Engineer: A histidine sits among acidic residues near the C-terminus of our target, a CopG family transcriptional regulator from a Candidatus Lokiarchaeota archaeon. The binder is a nanobody, numbered sequentially along its chain.

The target is: MVEKEEETQKKRITVGLDDFDHKVVNKMAINRKLSLSEVVRTIVHQWIEYNPDLLKKNYDIDFKEITDELRQESYEISLDKSLKSFEKEIIKELPEFFELVESISTEDLADHFDVDTRVIKRIMFIHGKEIKKQGLNLKLKNNVIYKEMD

The starting nanobody is: QVQLQESGGGLVQAGGSLRLTCALSERDSSIKSLGWFRQPPGKEREFVASLSNRIPWTHYTDSVKGRFTISRDNAENTLYLQMNSLKTEDTAVYYCAAGKRIISIREEYYNYWGQGTQVTVSS

This is the structural model for those sequences.
């Protein structure tokens, strides 16, 4: 289990398995040192990957259309411009941080605040105005954040 | 849980030198910064120096710049404070601290503390 505030994107469902299937899945999990859910996830993924024609013929499911839908959804998520409270707290600390440090990688800054690097990139790219409101002019180049001179 | 133990304090004449040592009882990958604080007689505890375990960064309070050197021996899991050209104003209880942020100069961001070692600088 991840203890960080990292957001997971996996969707959850609950399924009941008959005794035979449950025993098989459980033995697979033990053999590979995986959780039951990881085994089930792998089985589902493999079946989908190996059955594109069946999915198209019997269910009218086209992998290209699914891929396009996921790209559109990801684009719409990246456009969520709401400022989260934990992001506001990080932004408030940035002026003091950059009085002590000239530059830092996005990975190390994320580690400093104990967040995923996507949080740092989101703050830099989506919430740049909030950073400037703190009197700070930051640039991100080649995965390095640095203070640009006035 | 990591324990910090300072040593090397004592009585020294002004202009002299002293090296403080802070032993960490175990390695803890969540510790990302190490520092020294001090509490002068009748005053609040104040920042002295710190370094990062993750980036090449050190920081000193203005009154000790050029006289004190913070360093780490990772093989021995030990933090040092070399104090040169000591002044009577350096008299204090010195504390070693460890924090989970990559850098910090504020004591609120240090999670583990030693018991302190007395440094007394006589004129």
């Amino acid at each position: 289990m991840v203890e960080k505030e990292e957001e997971t994107q996996k969707k959850r469902i609950t399924v009941g398995l008959d005794d035979f299937d449950h025993k098989v899945v459980n033995k697979m999990a033990i053999n590979r040192k995986l959780s039951l859910s990881e085994v089930v996830r792998t089985i589902v993924h493999q079946w989908i990957e190996y059955n594109p024609d069946l999915l198209k013929k019997n269910y009218d499911i086209d992998f290209k259309e699914i891929t396009d839908e996921l790209r559109q959804e990801s684009y719409e998520i990246s456009l969520d411009k709401s400022l989260k409270s934990f992001e506001k707290e990080i932004i408030k600390e940035l002026p003091e941080f950059f009085e002590l440090v000239e530059s830092i990688s996005t990975e190390d800054l994320a580690d400093h605040f104990d967040v995923d690097t996507r949080v740092i990139k989101r703050i830099m790219f989506i919430h740049g105005k909030e950073i400037k409101k703190q009197g700070l002019n930051l640039k991100l180049k080649n995965n390095v954040i640095y203070k640009e001179m006035d | 849980q990591v324990q910090l133990q300072e040593s090397g304090g004592g009585l020294v004449q002004a202009g002299g030198s002293l090296r403080l040592t802070c032993a960490l009882s175990e390695r803890d990958s969540s510790i990302k910064s190490l520092g020294w604080f001090r509490q002068p007689p009748g005053k609040e505890r104040e920042f002295v120096a710190s370094l990062s375990n993750r980036i090449p960064w050190t920081h000193y309070t203005d009154s000790v710049k050029g006289r004190f050197t913070i360093s780490r021996d990772n093989a021995e899991n030990t933090l040092y404070l070399q104090m040169n050209s000591l002044k009577t104003e350096d008299t204090a209880v010195y504390y070693c601290a460890a924090g989970k942020r990559i850098i910090s100069i504020r004591e609120e961001y240090y999670n583990y503390w030693g018991q302190g070692t007395q440094v007394t600088v006589s004129s």

Analyst: Every structure and binding effect we discuss is inferred by computation, not measured. Each trial is compared with the baseline, the best design so far. We begin from a nanobody with no reliable placement on the target.

Engineer: In the nanobody, K32P+R54T+I103V would impair recognition of the target. True?

Analyst: True, predicted recognition is impaired. The mutations remove positive charges from CDR1 and CDR2 and shorten a hydrophobic side chain in CDR3. Neither design docks convincingly, so contacts cannot explain the decline.

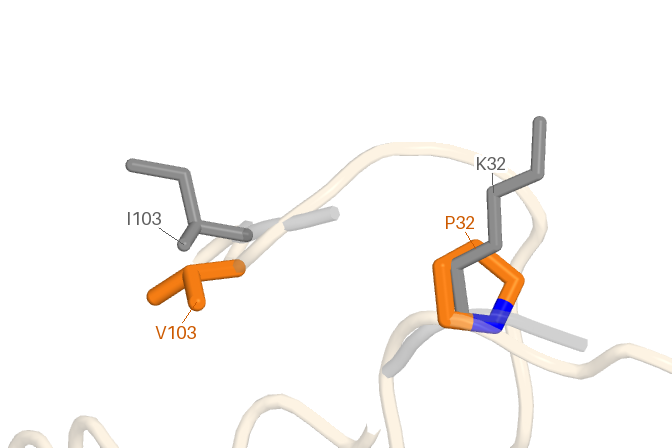
Binder mutations I103V+K32P, with the old binder laid onto the new pose; old side chains are gray, new ones orange, and target residues, when near enough to draw, blue. Only one of the repeated predictions is pictured each time, with dashes for its possible hydrogen bonds; the discussion ignores those that don't recur across predictions.

Engineer: Does K32R+R101M+I103F cost us anything in binding?

Analyst: Yes, some predicted binding is lost. CDR1 keeps its charge, while CDR3 trades an arginine for neutral methionine and gains an aromatic ring. The placement remains uncertain, and the baseline stands.

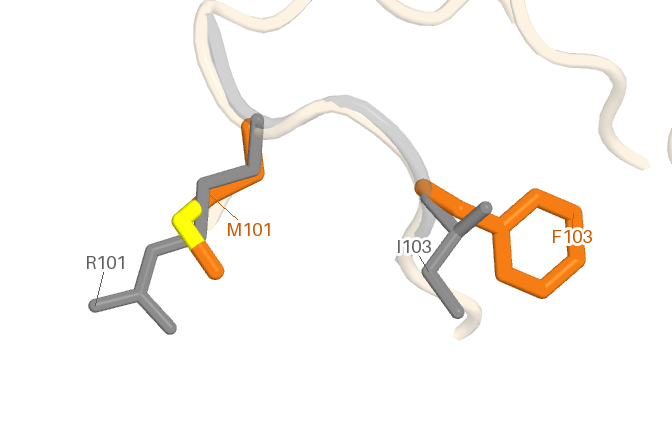
Binder mutations I103F+R101M, with the old binder laid onto the new pose and no target residue nearby.

Engineer: What's the verdict on R54Q+I102T+I105V?

Analyst: Unfavourable, with weaker binding expected. CDR2 loses a charge, and two CDR3 isoleucines shrink, one becoming polar. Lost hydrophobic surface could matter, but there is no dependable complex to support that.

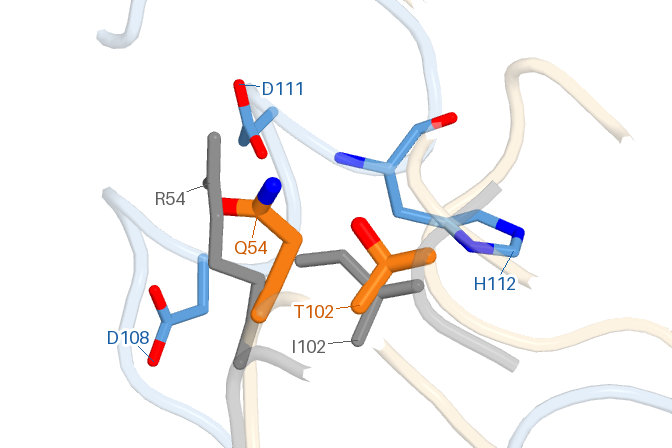
Binder mutations I102T+R54Q with target residues D108, D111 and H112.

Engineer: I105S alone would impair recognition. True?

Analyst: True, according to the prediction. A small hydroxyl-bearing side chain replaces a branched hydrocarbon in CDR3. As a single mutation, it suggests that binder position 105 prefers bulk or hydrophobicity, though no partner can be assigned from this trial.

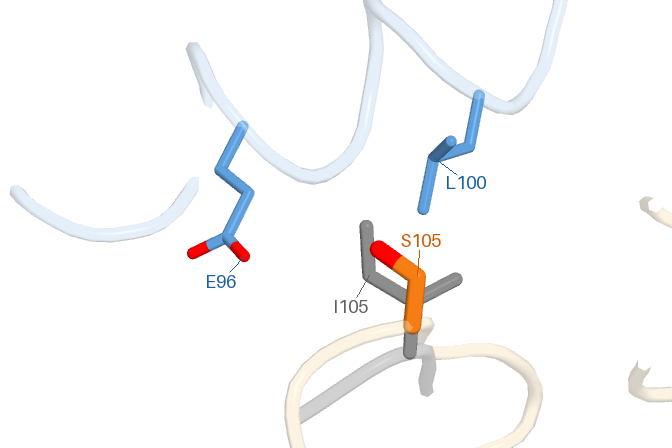
Binder mutation I105S with target residues E96 and L100.

Engineer: Is there a binding cost to R54F+R106P?

Analyst: Yes, modelled binding drops. Arginines leave CDR2 and CDR3, and proline also restricts the CDR3 backbone. With the docking unresolved, charge and loop shape are both possible causes.

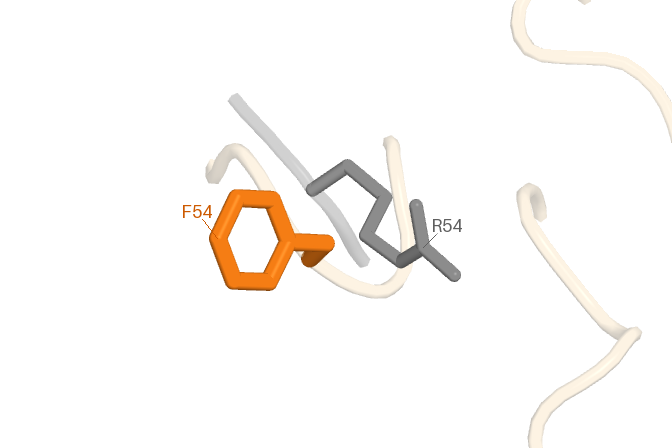
Binder mutation R54F, with the old binder laid onto the new pose and no target residue within range.

Engineer: What's the verdict on R54N+R101Y+I102Y?

Analyst: Unfavourable: computed binding weakens. CDR2 takes a neutral amide and CDR3 two adjacent tyrosines, at the expense of two positive charges. Tyrosines often serve antibody interfaces well, but these bring no settled binding mode.

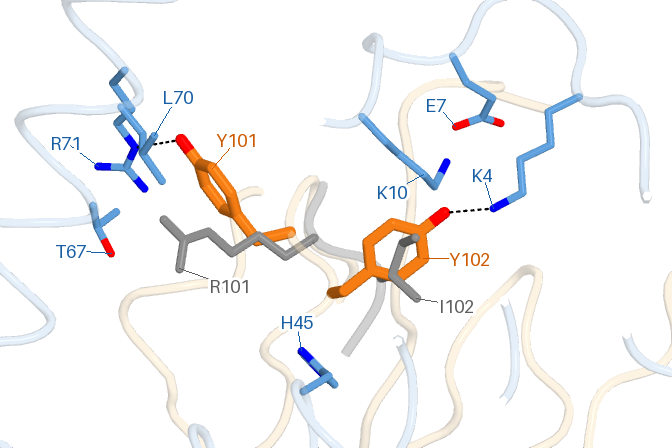
Binder mutations I102Y+R101Y, with the old binder laid onto the new pose, near target residues including H45, T67, L70 and R71.

Engineer: K32E+Y109F would make recognition worse. True?

Analyst: True, it is predicted to suffer. Glutamate reverses a CDR1 charge, and phenylalanine removes a CDR3 hydroxyl. Added negative charge may suit this acidic target poorly, but the mutations come together and their contacts are uncertain.

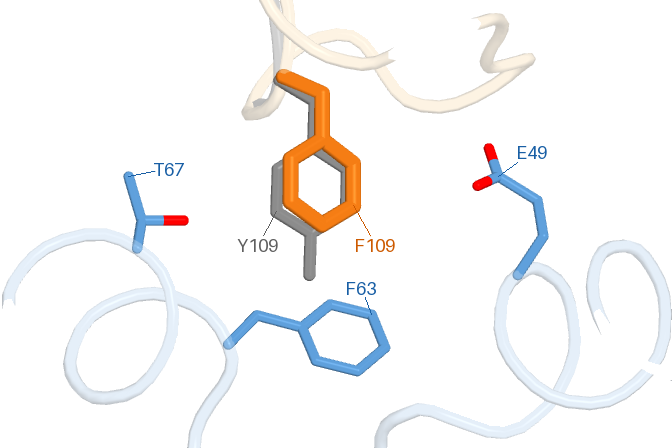
Binder mutation Y109F, with the old binder laid onto the new pose, near target residues E49, F63 and T67.

Engineer: Does I102Q cost us any binding?

Analyst: Yes, a loss is predicted. Glutamine is roughly as large as isoleucine but polar and more flexible, so this CDR3 position may prefer a nonpolar side chain. No trustworthy contacts test that here.

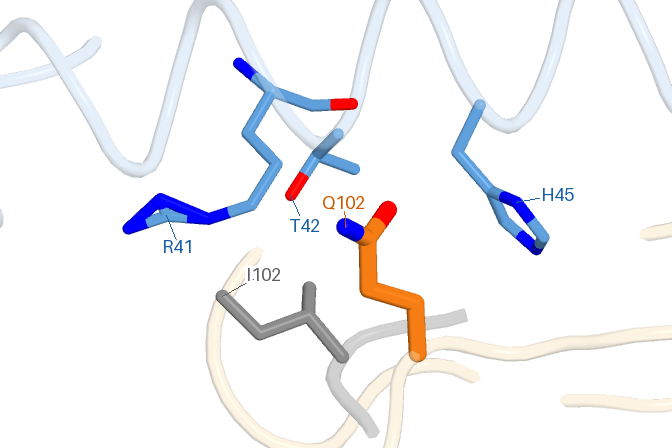
Binder mutation I102Q, with the old binder laid onto the new pose, near target residues R41, T42 and H45.

Engineer: What's the verdict on R54Y+I103T+Y109T?

Analyst: Unfavourable, with weaker modelled binding. CDR2 swaps a charge for a ring, and two large CDR3 side chains become small, polar threonines. The nanobody still lacks a clear site, leaving the cause open.

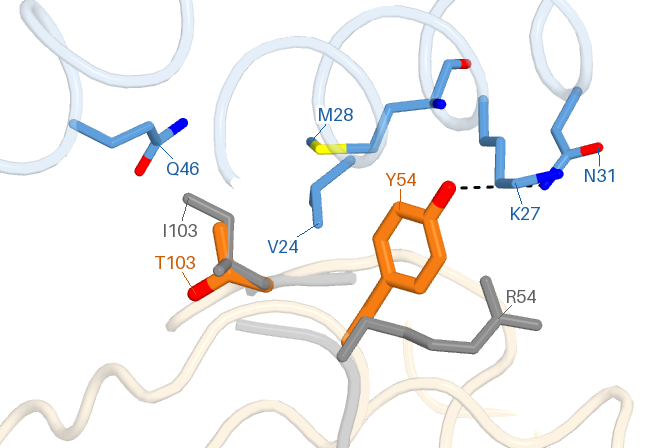
Binder mutations I103T+R54Y, with the old binder laid onto the new pose, near target residues including V24, K27, M28 and N31.

Engineer: R54L+I103L would impair recognition. True?

Analyst: True, poorer recognition is expected. I103L only moves a branch point in CDR3, whereas R54L removes a CDR2 charge. Every trial replacing binder R54 so far fares worse, but none changes it alone or yields a credible complex.

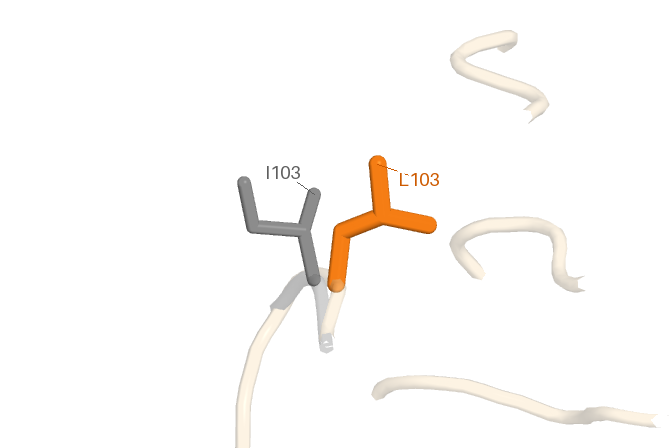
Binder mutation I103L, with the old binder laid onto the new pose and no target residue close by.

Engineer: Do we give up any binding with R101N?

Analyst: Yes, computed binding falls. Asparagine lacks arginine's reach and charge, and CDR3 may need either, though the geometry is too uncertain to tell. The starting nanobody remains the baseline.

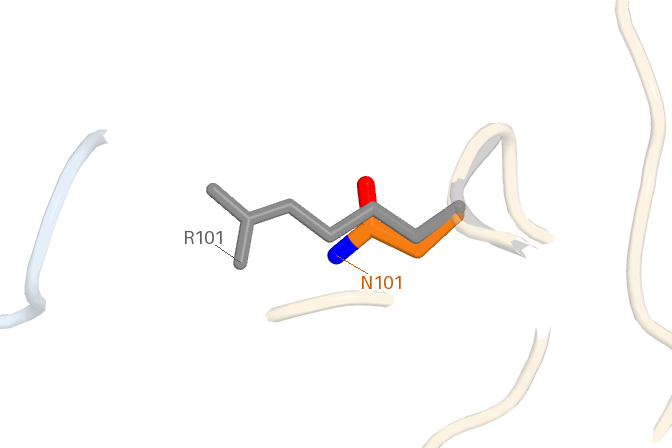
Binder mutation R101N, with the old binder laid onto the new pose and no target residue near enough to draw.

Engineer: What's the verdict on R106Y?

Analyst: Favourable: predicted binding improves. The nanobody now has a defined placement, with Y106 in CDR3 lying against target E96 and hydrogen bonding to it. Arginine might seem the natural partner for glutamate, so charge alone does not explain this; the stiffer ring may help seat the loop. R106Y enters the baseline.

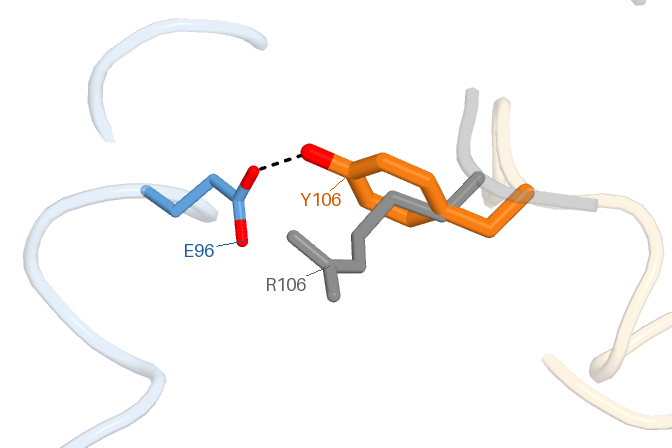
Binder mutation R106Y with target residue E96.

Engineer: On that baseline, K100R+Y106K+Y109R would impair recognition. True?

Analyst: Not true; predicted recognition improves greatly, and all three CDR3 mutations carry forward. Binder Y109 only grazes target E93, whereas R109 forms a salt bridge with it. Binder K106 still rests against target E96, without the tyrosine's hydrogen bond. Binder R100 brushes target H112, the histidine among the acids, where K100 has no lasting contact.

Other loops adjust too. Binder K32 gains a hydrogen bond to the target's D111 backbone and a salt bridge with its D114, and binder I55 shifts from target V101 to I104. Binder R54 loses its salt bridge with target D108, and binder H59 leaves target L100. A better charge match to this acidic surface is a plausible reason, but no single mutation can take the credit.

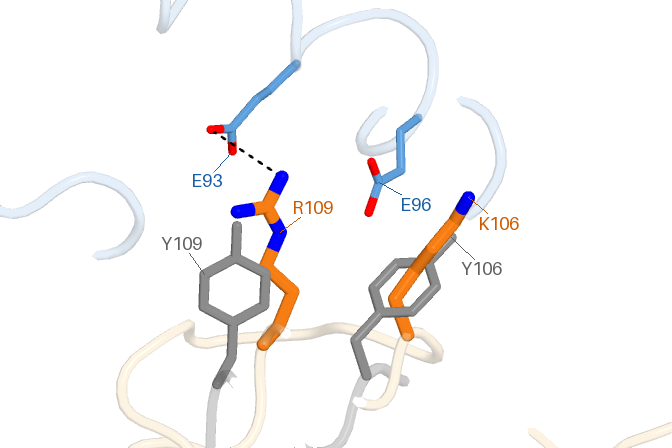
Binder mutations Y106K+Y109R with target residues E93 and E96.

Engineer: Does D28S+S104A cost us anything in binding?

Analyst: No, it gains predicted binding and becomes the baseline. Binder position 28, in CDR1, has no consistent target contact before or after. In CDR3, S104 lightly touches target E96 and L100, while A104 skims only L100. Such contacts explain little. Removing a negative charge may ease long-range repulsion, or alanine may sit more comfortably beside leucine.

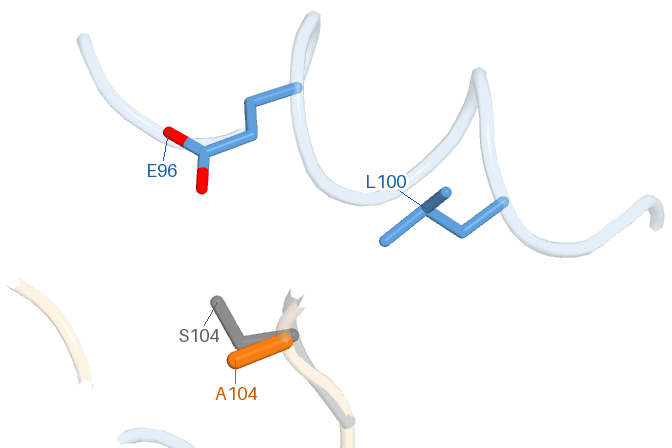
Binder mutation S104A with target residues E96 and L100.

Engineer: What's the verdict on K106R+Y110F+N111D?

Analyst: Strongly unfavourable, with much weaker binding predicted. In the baseline, binder K106 both lies against target E96 and forms a salt bridge with it, while its CDR3 neighbours Y110 and N111 make no stable contact. The variant no longer docks reliably. The new aspartate may be repelled by the target, or the loop may change shape. We keep the baseline.

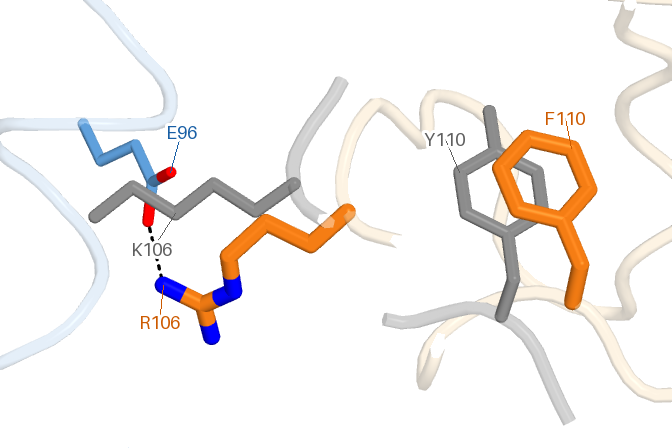
Binder mutations K106R+Y110F with target residue E96.

Engineer: I102L+K106R+R109Y would impair recognition. True?

Analyst: True, and the predicted loss is large. Within CDR3, L102 keeps isoleucine's packing against target D108, D111 and H112, along with the backbone hydrogen bond to H112. Binder R106 likewise keeps lysine's contacts with target E96. But binder R109 lies against target E93 and forms salt bridges with E93 and E96, whereas Y109 scarcely reaches E93.

Binder H59 regains target L100, and binder I103 adds a backbone hydrogen bond to target H112, without making up the difference. The lost salt bridges are the likeliest cause, although R109Y is not tested alone. The baseline stays.

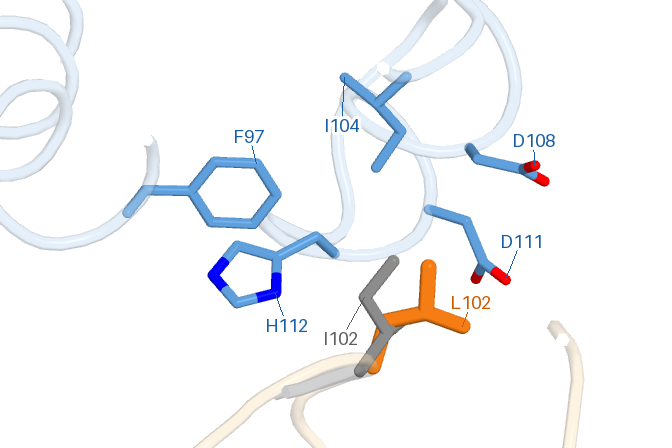
Binder mutation I102L with target residues F97, I104, D108, D111 and H112.

Engineer: Does K32E+I102L+K106Q cost us binding?

Analyst: Yes, modelled binding falls sharply, and the mutations are dropped. In the baseline, binder K32 forms salt bridges with target D111 and D114, binder I102 sits against target D108, D111 and H112, and binder K106 pairs with target E96. The variant has no dependable placement. Glutamate would face two aspartates, and glutamine cannot form a salt bridge, so charge mismatch is a reasonable inference, though leucine may contribute.

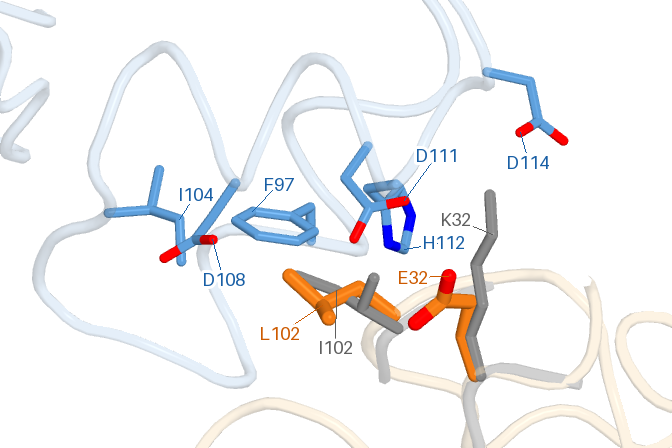
Binder mutations I102L+K32E, with the variant laid onto the earlier design's pose, near target residues including D108, D111, H112 and D114.

Engineer: Which design is best overall?

Analyst: The one carrying D28S+K100R+S104A+R106K+Y109R relative to the start. Its predicted binding is far better, with moderate confidence in the interface.

Its sequence is: QVQLQESGGGLVQAGGSLRLTCALSERSSSIKSLGWFRQPPGKEREFVASLSNRIPWTHYTDSVKGRFTISRDNAENTLYLQMNSLKTEDTAVYYCAAGRRIIAIKEERYNYWGQGTQVTVSS

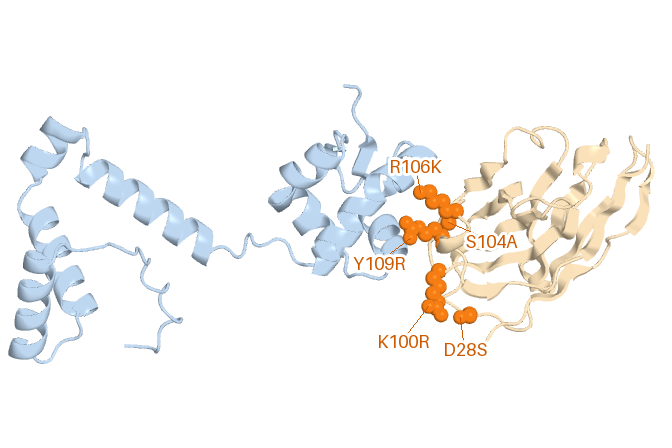
The whole final complex, with the target pale blue, the binder pale orange and side chains that differ from the start as orange spheres.

Engineer: So what does this target want from a binder?

Analyst: The predictions favour positive charges around a hydrophobic centre. On one side, binder R101 pairs with target E93, binder K106 with target E96, and binder R109 with both. On the other, binder K32 and R54 pair with target D111, and K32 also reaches target D114.

Between them, they favour nonpolar bulk. Binder I102 fits against target D108, D111 and H112, with a backbone hydrogen bond to the histidine. Binder I103 covers target F97 and L100, and binder I55 meets target I104 and D108. Binder I105 and W57 also rest on target L100, with W57 hydrogen bonding to its backbone.

They disfavour the polar replacements tried at binder positions 102 and 105, and asparagine at 101, each tested alone on the starting design. Combined mutations also suggest keeping arginine at binder positions 54 and 109, and avoiding acidic side chains at binder positions 32 and 111.